# Reshaping a minibinder against Ycf3

The target was Ycf3 from Rotaria sp. Silwood2, possibly a single domain of it.

Target sequence: MTDNIEKQLADATQVPHLFMKEDDLAMTKRYYKMLTREALQLQDIPASTVSQLCGYSYSNLGIYEKAIEFYNKLLLDKNFIDRPKFIIINIMIGYHYFHLLQYDNAFLYYGIAL

Starting binder sequence: MDEDELKEYEKESKKLIKKVFILPLTGTDESDIELIKKKAKKLIKLNKKQAKLREKLKKKDKDKKDKDKK

Co-folded model of the target and the binder:
């Protein structure tokens, strides 16, 4: 039962392949473990768990537009989003636009969060 | 000198964003909002410094080019 959920999560996100990267490897592994533990408690894999892992993974790959796409999915997930998460995710989106040198969008999203 | 300063601001921004990004997984709630906003304001200050410094470096390159043309 437990191994099945971990395998389903790994298959859905391909996160283990992304954890092989860079100085952020330890942080990525910790994030994966935390989300896997949450999915095990629910005995299911929420769509928000997949979106969080995909957003973080695309961010680490430098594919910022796709990371933003998944963060926007989290903003629309009524079962996931609350006020502190809304603030954090808008900051994350703003930061990714900042990395893309799209400063108007970056500071627009920063303003939404504050 | 300016290039080294920009790299230091980028390093600080990356550290700060990792702290903010982790908070949704640690069970954030309403009591965390003021801390989250404080960190966000610090990040925004750093990003503004980064943007200004990037613009300054671009102007240096353009002024050099215009001088060489004369």
């Amino acid at each position: 039962m437990t191994d099945n959920i971990e395998k389903q999560l790994a298959d859905a996100t391909q996160v283990p392949h992304l954890f092989m990267k860079e100085d952020d490897l330890a942080m990525t592994k910790r994030y994966y473990k935390m989300l896997t533990r949450e999915a095990l408690q629910l005995q299911d894999i929420p769509a928000s768990t997949v979106s969080q892992l995909c957003g973080y993974s695309y961010s680490n790959l430098g594919i910022y537009e796709k990371a933003i796409e998944f963060y926007n999915k989290l903003l629309l997930d009524k079962n996931f989003i609350d006020r502190p998460k809304f603030i954090i995710i808008n900051i994350m989106i703003g930061y990714h636009y900042f990395h893309l040198l799209q400063y108007d969008n970056a500071f627009l999203y920063y303003g939404i969060a504050l | 000198m300016d290039e080294d300063e920009l790299k230091e601001y980028e390093k600080e921004s990356k550290k700060l964003i990792k702290k903010v990004f982790i908070l949704p997984l640690t069970g954030t709630d309403e009591s965390d909002i003021e801390l989250i906003k404080k960190k966000a304001k610090k990040l925004i200050k750093l990003n503004k410094k980064q943007a200004k410094l990037r613009e300054k470096l671009k102007k240096k390159d353009k002024d050099k080019k215009d001088k060489d043309k004369k």

Every structure and every shift in binding described here came from prediction, not measurement.

## The first helix, facing target Met92 and Tyr95

Trial 1 introduced Ile17Pro, Lys18Arg and Glu30Met into the binder, and predicted affinity worsened greatly. In the parent, meaning the best design so far, Ile17 lay against target Met92 and Tyr95, Lys18 met target Met27, and Glu30 grazed target Arg83 and Pro84. The variant could not be placed reliably on the target. Proline lacks the backbone hydrogen that a helix relies on, making it a likely culprit.

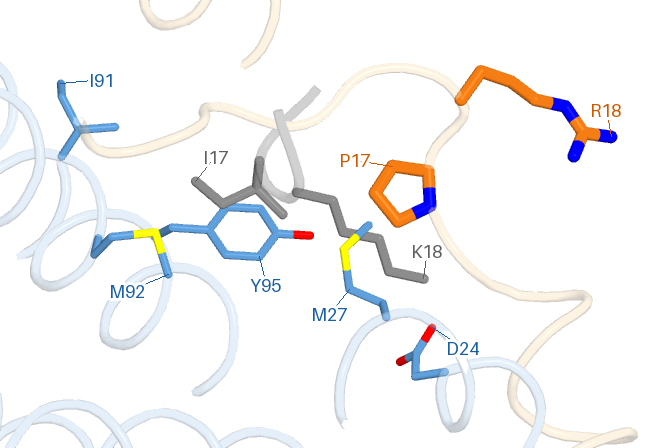
Lys18Arg and Ile17Pro are laid onto the parent's pose near target Met27, Met92 and Tyr95, with old side chains gray, new ones orange and target residues blue. Here and below, any dashes link polar atoms that lie close in one sampled model; the text goes by what most predictions agree on, which may be fewer bonds.

Following Ile17Arg, Phe21Trp and Leu25Tyr in trial 2, the modelled complex was far less stable. Binder Arg17 found no steady partner, Trp21 stayed on target Met92, and Tyr25 only brushed target Gln52, as leucine had. The binder shifted, and its Ile36 left target Ile87. A charged side chain may have been a poor match for the largely nonpolar Met92 and Tyr95 patch of the target.

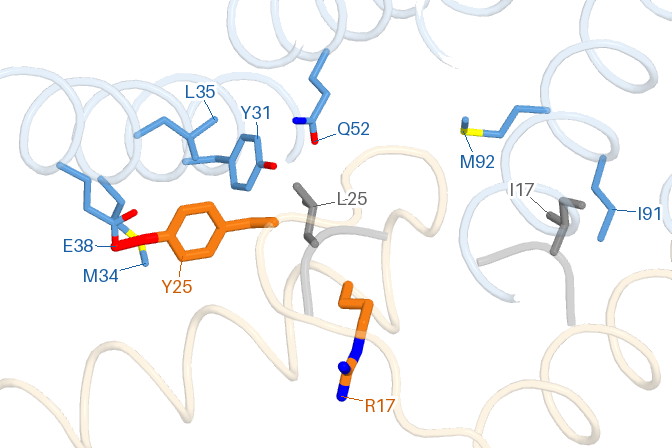
Leu25Tyr and Ile17Arg are shown with target Tyr31, Met34, Gln52 and Met92.

The trial 3 mutant, carrying Lys14Ala, Ile17Tyr and Leu25Tyr, was predicted to enhance affinity and became the parent. Binder Tyr17 kept the contacts with target Met92 and Tyr95, Tyr25 settled against target Met34, and position 14 remained marginal. Some packing was lost, including that of binder Phe21 on target Met92. The broad aromatic faces may have more than compensated, though no change was tested alone.

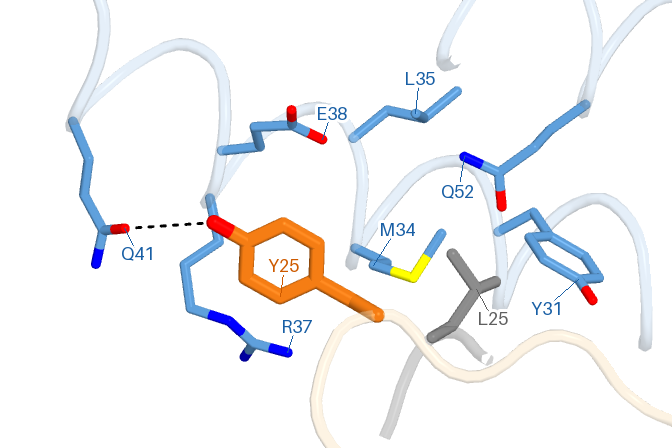
Leu25Tyr is shown with target Tyr31, Met34 and Gln52.

## Binder Phe21 and the second helix

In trial 4, Phe21Ile, Leu43Gln and Gln50Arg were expected to leave the binder holding far less tightly. The parent's Phe21 had rested on target Ile88 and Ile91, its Leu43 on target Tyr95, and its Gln50 on target Phe98. No dependable pose emerged for the variant. Shrinking one hydrophobic side chain while making another polar plausibly removed too much nonpolar surface.

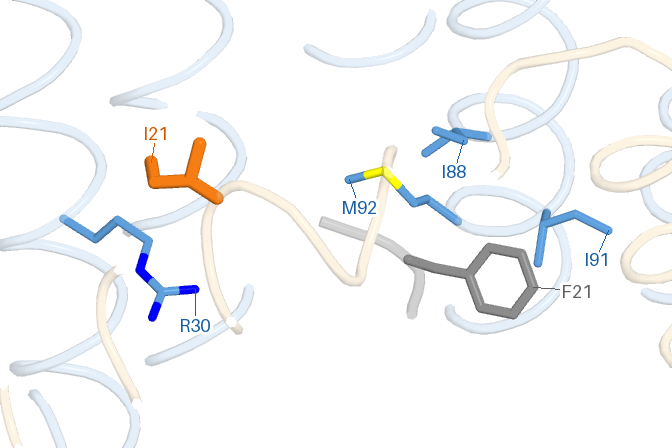
Phe21Ile is laid onto the parent's pose beside target Ile88, Ile91 and Met92.

When Phe21Tyr, Ile33Met and Ala51Gly were applied in trial 5, predicted binding went down sharply. Binder Tyr21 lay against target Tyr56 and Met92, while Met33 kept the old contacts with target Arg83, Pro84 and Ile87. Gly51 lost alanine's contact with target Tyr103. Glycine tends to loosen helices and a hydroxyl can be costly to bury, so either could have contributed.

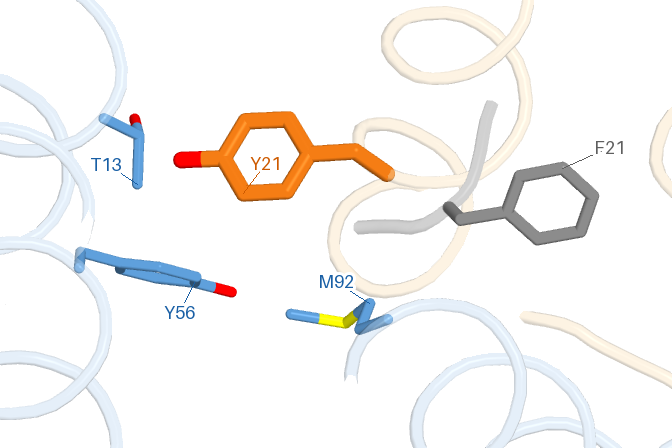
Phe21Tyr appears with target Thr13, Tyr56 and Met92, the parent laid onto the new pose.

Trial 6 brought Ser13Asp, Ile36Ala and Leu43Ile, and computed affinity worsened. Binder Asp13 gained hydrogen bonds to target Tyr95 and His99, and positions 36 and 43 still touched target Ile88 and Tyr95, respectively. However, binder Ile33 left target Arg83, and binder Lys41 and Ile44 left target Leu114. The new hydrogen bonds apparently did not repay looser packing along the second helix.

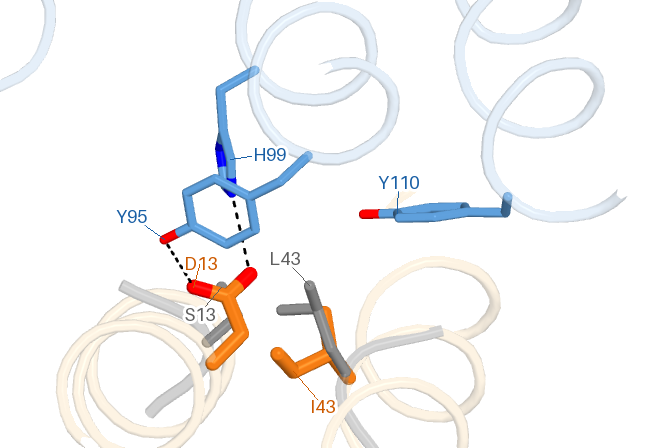
Leu43Ile and Ser13Asp appear with target Tyr95, His99 and Tyr110, the parent laid onto the new pose.

After Lys18Leu, Phe21Leu and Ala51Glu in trial 7, the complex was predicted to be much less stable. The binder moved, and Leu21 met target Met92 instead of Ile88 and Ile91. Binder position 18 lost its faint contact with target Asp24, while Glu51 remained on target Tyr103. Losing the ring at 21, or placing a charge against an aromatic surface, may have outweighed a new hydrogen bond from binder Tyr25 to target Tyr56.

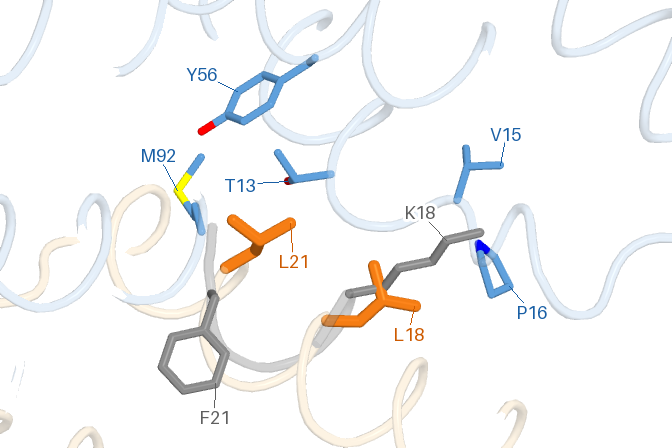
Phe21Leu and Lys18Leu appear with target Thr13, Tyr56 and Met92, the parent laid onto the new pose.

## Binder positions 17 to 25 and their surroundings

Trial 8 combined Tyr17Arg, Tyr25His and Lys37His, a mutant predicted to be strongly affinity-reducing. Binder Arg17 kept target Tyr95 and hydrogen-bonded to Ser59, but lost Met92. His25 traded target Met34 for Leu9, and His37 bonded to the backbone of target Ala113. Removing lysine's positive charge from beside target Arg83 did not rescue the design, perhaps because arginine again covered the nonpolar patch poorly.

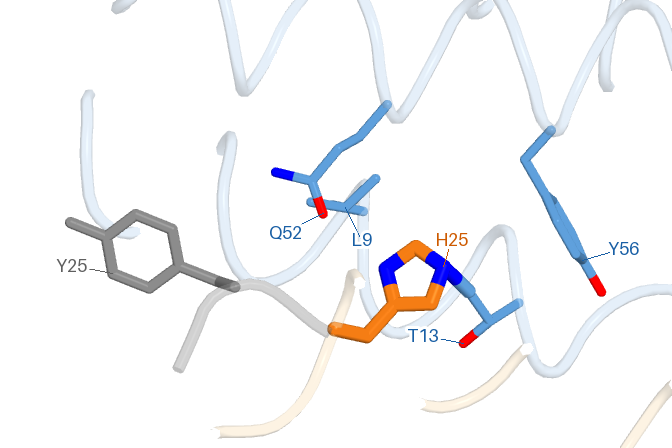
Tyr25His appears with target Leu9, Thr13, Gln52 and Tyr56, the parent laid onto the new pose.

By prediction, Tyr17Leu, Phe21Gln and Asn47Glu left the binder much more loosely bound in trial 9. Leu17 retained target Met92 and Tyr95, Gln21 hydrogen-bonded to target Tyr71, and Glu47 added a bond to target His99 while keeping the one to Tyr110. Yet the binder shifted, and its Arg54 lost target Phe98 and Tyr103. Polar groups must shed water to pair up, so the added bonds may have been worth little.

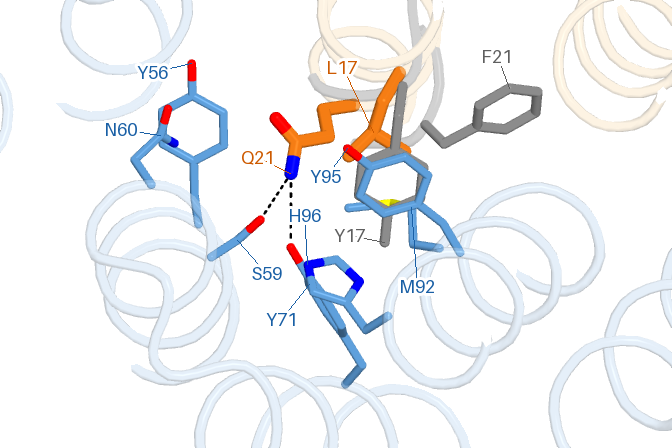
Phe21Gln and Tyr17Leu appear with target Tyr71, Met92 and Tyr95, the parent laid onto the new pose.

With Leu23Ile, Tyr25Trp and Gln50Ile applied in trial 10, predicted binding stayed about flat, and the parent was kept. Binder Ile23 preserved contacts with target Ile88, Ile89 and Met92, lost Tyr31, and bonded through its backbone to Tyr56. Trp25 moved from target Met34 to Leu9, and Ile50 stayed on target Phe98. These positions seemed tolerant, although opposing effects could have cancelled.

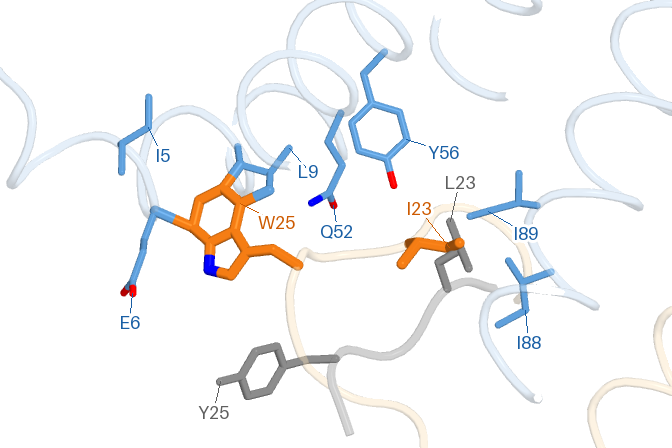
Leu23Ile and Tyr25Trp are shown with target Leu9, Tyr56, Ile88 and Ile89.

Trial 11 made Ala14Phe, Phe21Tyr and Lys37Phe, and modelled affinity worsened greatly. Binder Phe14 hardly reached target Tyr95 despite its size, and Phe37 kept target Ile87 and Leu114 without the charge beside Arg83. In a shifted pose, Tyr21 met target Thr13, Tyr56 and Met92. This second setback involving Phe21Tyr cast suspicion on the hydroxyl, without isolating it.

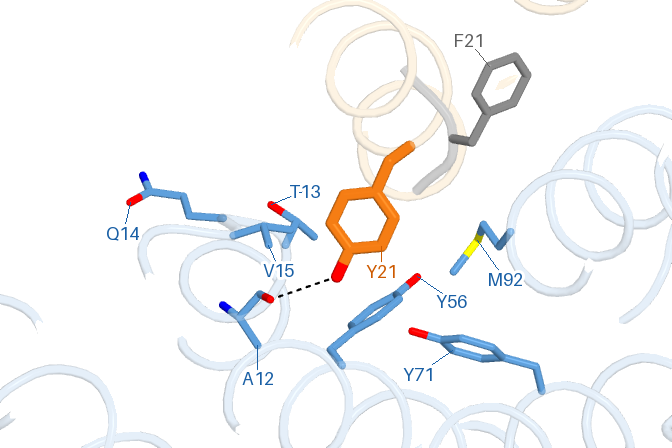
Phe21Tyr appears with target Thr13, Tyr56, Tyr71 and Met92, the parent laid onto the new pose.

Following Pro24Phe, Ala40Leu and Ala51Ile in trial 12, the computed complex was more stable, and this design became the parent. Binder Pro24 had only skimmed target Tyr31, whereas Phe24 nestled among target Gln52, Phe80, Ile88, Ile89 and Met92. Leu40 extended beyond target Ile91 to Tyr110, Ala113 and Leu114, and Ile51 beyond target Tyr103 to Phe98 and Phe107. Binder Val20 took over target Ile88 and Ile91 from Phe21, which now reached target Tyr56. All three larger side chains seemed to cover underused hydrophobic surface, so none could claim the gain alone.

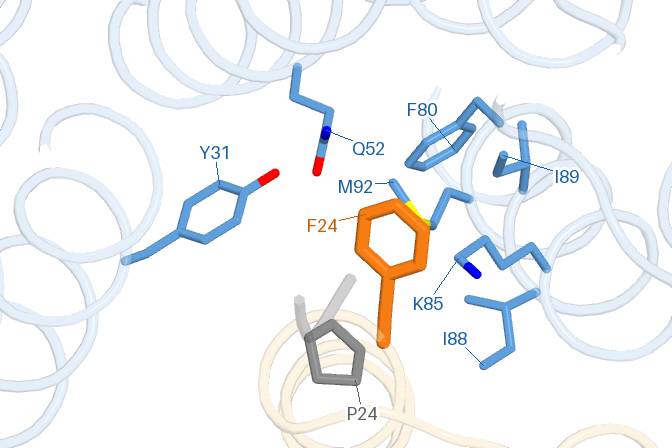
Pro24Phe is shown with target Gln52, Phe80, Ile88, Ile89 and Met92.

The trial 13 mutant, with Tyr17Trp, Leu40Val and Leu43Phe, was predicted to reduce affinity severely. Each new side chain kept its predecessor's partners, with Trp17 adding target His96 and Phe43 adding target Ile91, which binder Val20 lost. The contacts did not explain so large a drop. Crowding by the rings, or a looser fit by valine, remained possible.

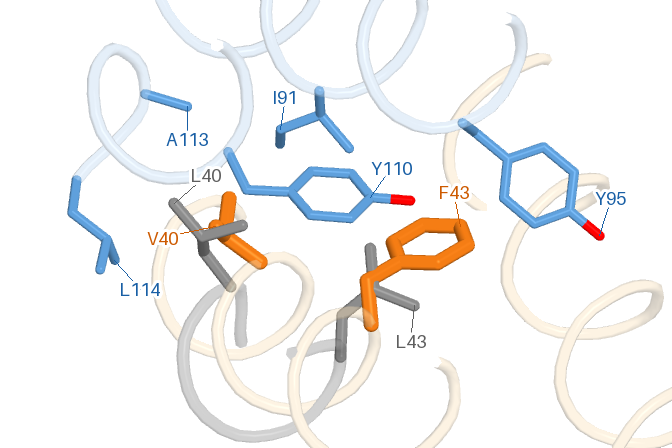
Leu40Val and Leu43Phe are shown with target Ile91, Tyr95, Tyr110 and Leu114.

## The rim and the connecting loop

In trial 14, Glu3Arg, Lys18Met and Glu34Asp were expected to leave the binder holding about as tightly, and they were not carried forward. Binder positions 3 and 34 had no lasting target contact before or after. Met18 gave up lysine's salt bridge to target Asp24 and its contact with target Met27. That bridge apparently contributed little, as is common where water competes for the charges.

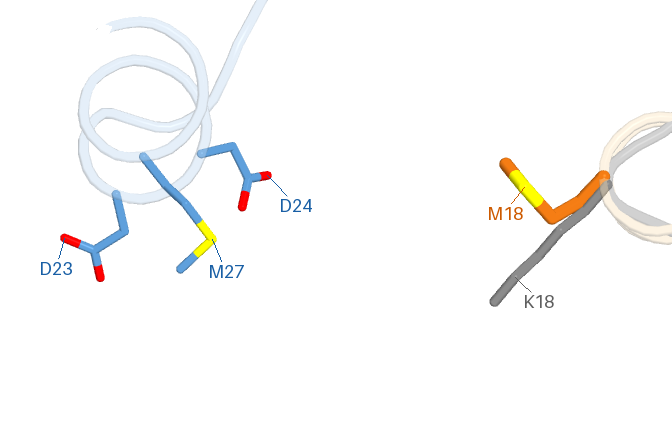
Lys18Met is shown with target Asp23, Asp24 and Met27.

When trial 15 applied Thr28Ile, Lys37Ile and Leu43Ile, computed binding stayed roughly level, and the parent stood. In the binder's loop, Ile28 turned glancing contacts into packing against target Pro84, Lys85 and Ile88. Ile37 removed the like charge near target Arg83, but also a hydrogen bond to the backbone of target Leu114. Ile43 kept target Tyr95 and lost Tyr110. Gains and losses may have balanced.

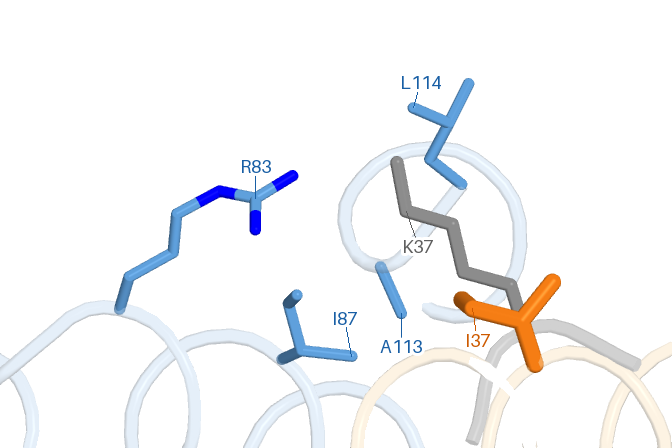
Lys37Ile is shown with target Arg83, Ile87, Ala113 and Leu114.

## The target surface from Phe80 to Leu114

Trial 16 introduced Glu30Gln, Ile33Leu and Asn47Tyr, and predicted affinity fell steeply. In the parent, Glu30 formed a salt bridge with target Arg83, and Ile33 lay on target Arg83, Pro84 and Ile87. Binder Asn47 sat among target Phe98, Phe107 and Tyr110, hydrogen-bonding to the last. The variant had no trustworthy pose. Tyrosine may have been too bulky for that site, and neutral glutamine could not preserve the salt bridge.

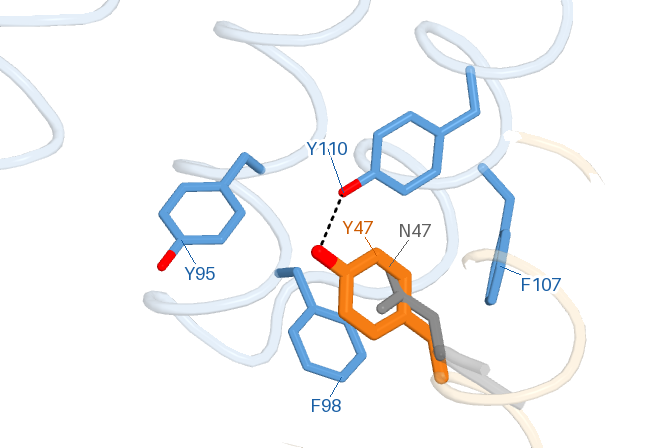
Asn47Tyr is shown with target Tyr95, Phe98, Phe107 and Tyr110.

After Tyr17Gly, Glu30Asp and Leu40Ile in trial 17, the modelled complex was far less stable. Binder Gly17 lost target Met92 and scarcely met Tyr95. The shorter Asp30 no longer bridged to target Arg83, and Ile40, which branches closer to the backbone than leucine, lost target Ala113. Each change removed a contact, so all three may have shared in the loss.

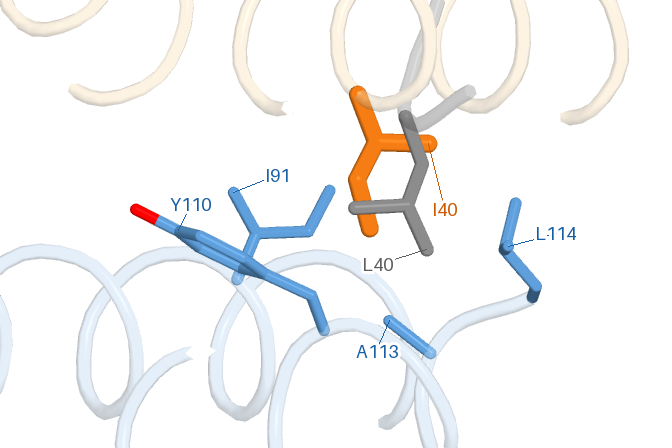
Leu40Ile is shown with target Ile91, Tyr110, Ala113 and Leu114.

The trial 18 mutant, Phe24Trp with Lys41Leu and Ile44Phe, was predicted to be affinity-reducing. Binder Trp24 gained target Leu74 and Lys85 but lost Met92. Leu41 stayed on target Leu114, and Phe44 on target Phe107 and Tyr110. The contacts offered no clear cause, though the larger rings may have fitted less comfortably.

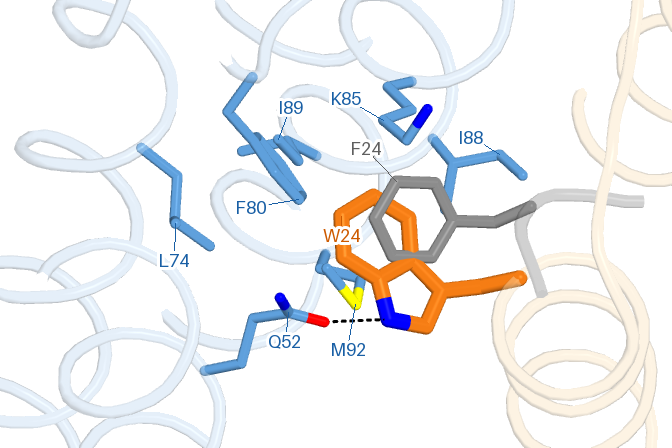
Phe24Trp is shown with target Leu74, Phe80, Lys85 and Met92.

## The whole interface

The best design came from trial 12 and was predicted to bind far better than the start. It carried Lys14Ala, Ile17Tyr and Leu25Tyr from trial 3, together with Pro24Phe, Ala40Leu and Ala51Ile, and its interface was modelled with confidence.

Final binder sequence: MDEDELKEYEKESAKLYKKVFILFYTGTDESDIELIKKKLKKLIKLNKKQIKLREKLKKKDKDKKDKDKK

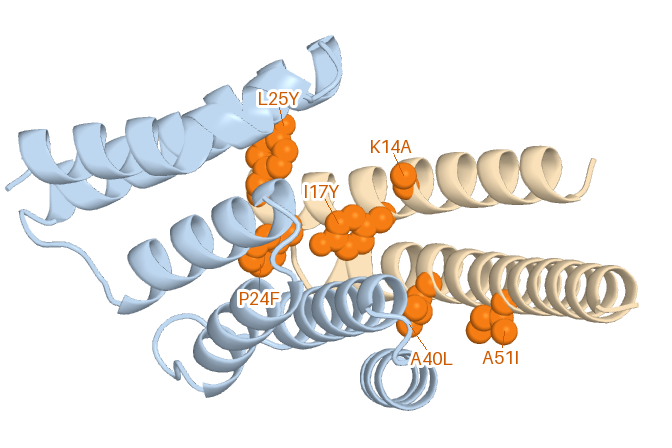
The final complex is shown with the target pale blue, the binder pale orange and the side chains that differ from the start as orange spheres.

Because changes always came in groups, the preferences at single positions were inferences. On the binder's first helix, the predictions favored aromatic side chains: Tyr17 on target Met92 and Tyr95, Phe21 among target Met27, Tyr31, Tyr56 and Met92, and Phe24 against target Phe80, Ile88 and Ile89. Binder Tyr25 lay alongside, on target Met27 and Tyr31.

On the second helix, they favored aliphatic side chains: Ile33 by target Pro84 and Ile87, Ile36 on target Ile88, Leu40 between target Ile91 and Leu114, and Leu43, Ile44 and Ile51 along the target's aromatic stretch from Tyr95 to Tyr110. They also favored keeping the polar links from binder Glu30, Asn47 and Arg54 to target Arg83, Tyr110 and Tyr103, respectively.

The predictions disfavored every design that replaced binder Phe21, Asn47 or, once installed, Tyr17 or Leu40. They also went against designs that introduced proline or glycine into a helix, enlarged the rings at 17 or 24 to tryptophan, or gained hydrogen bonds at the expense of hydrophobic packing.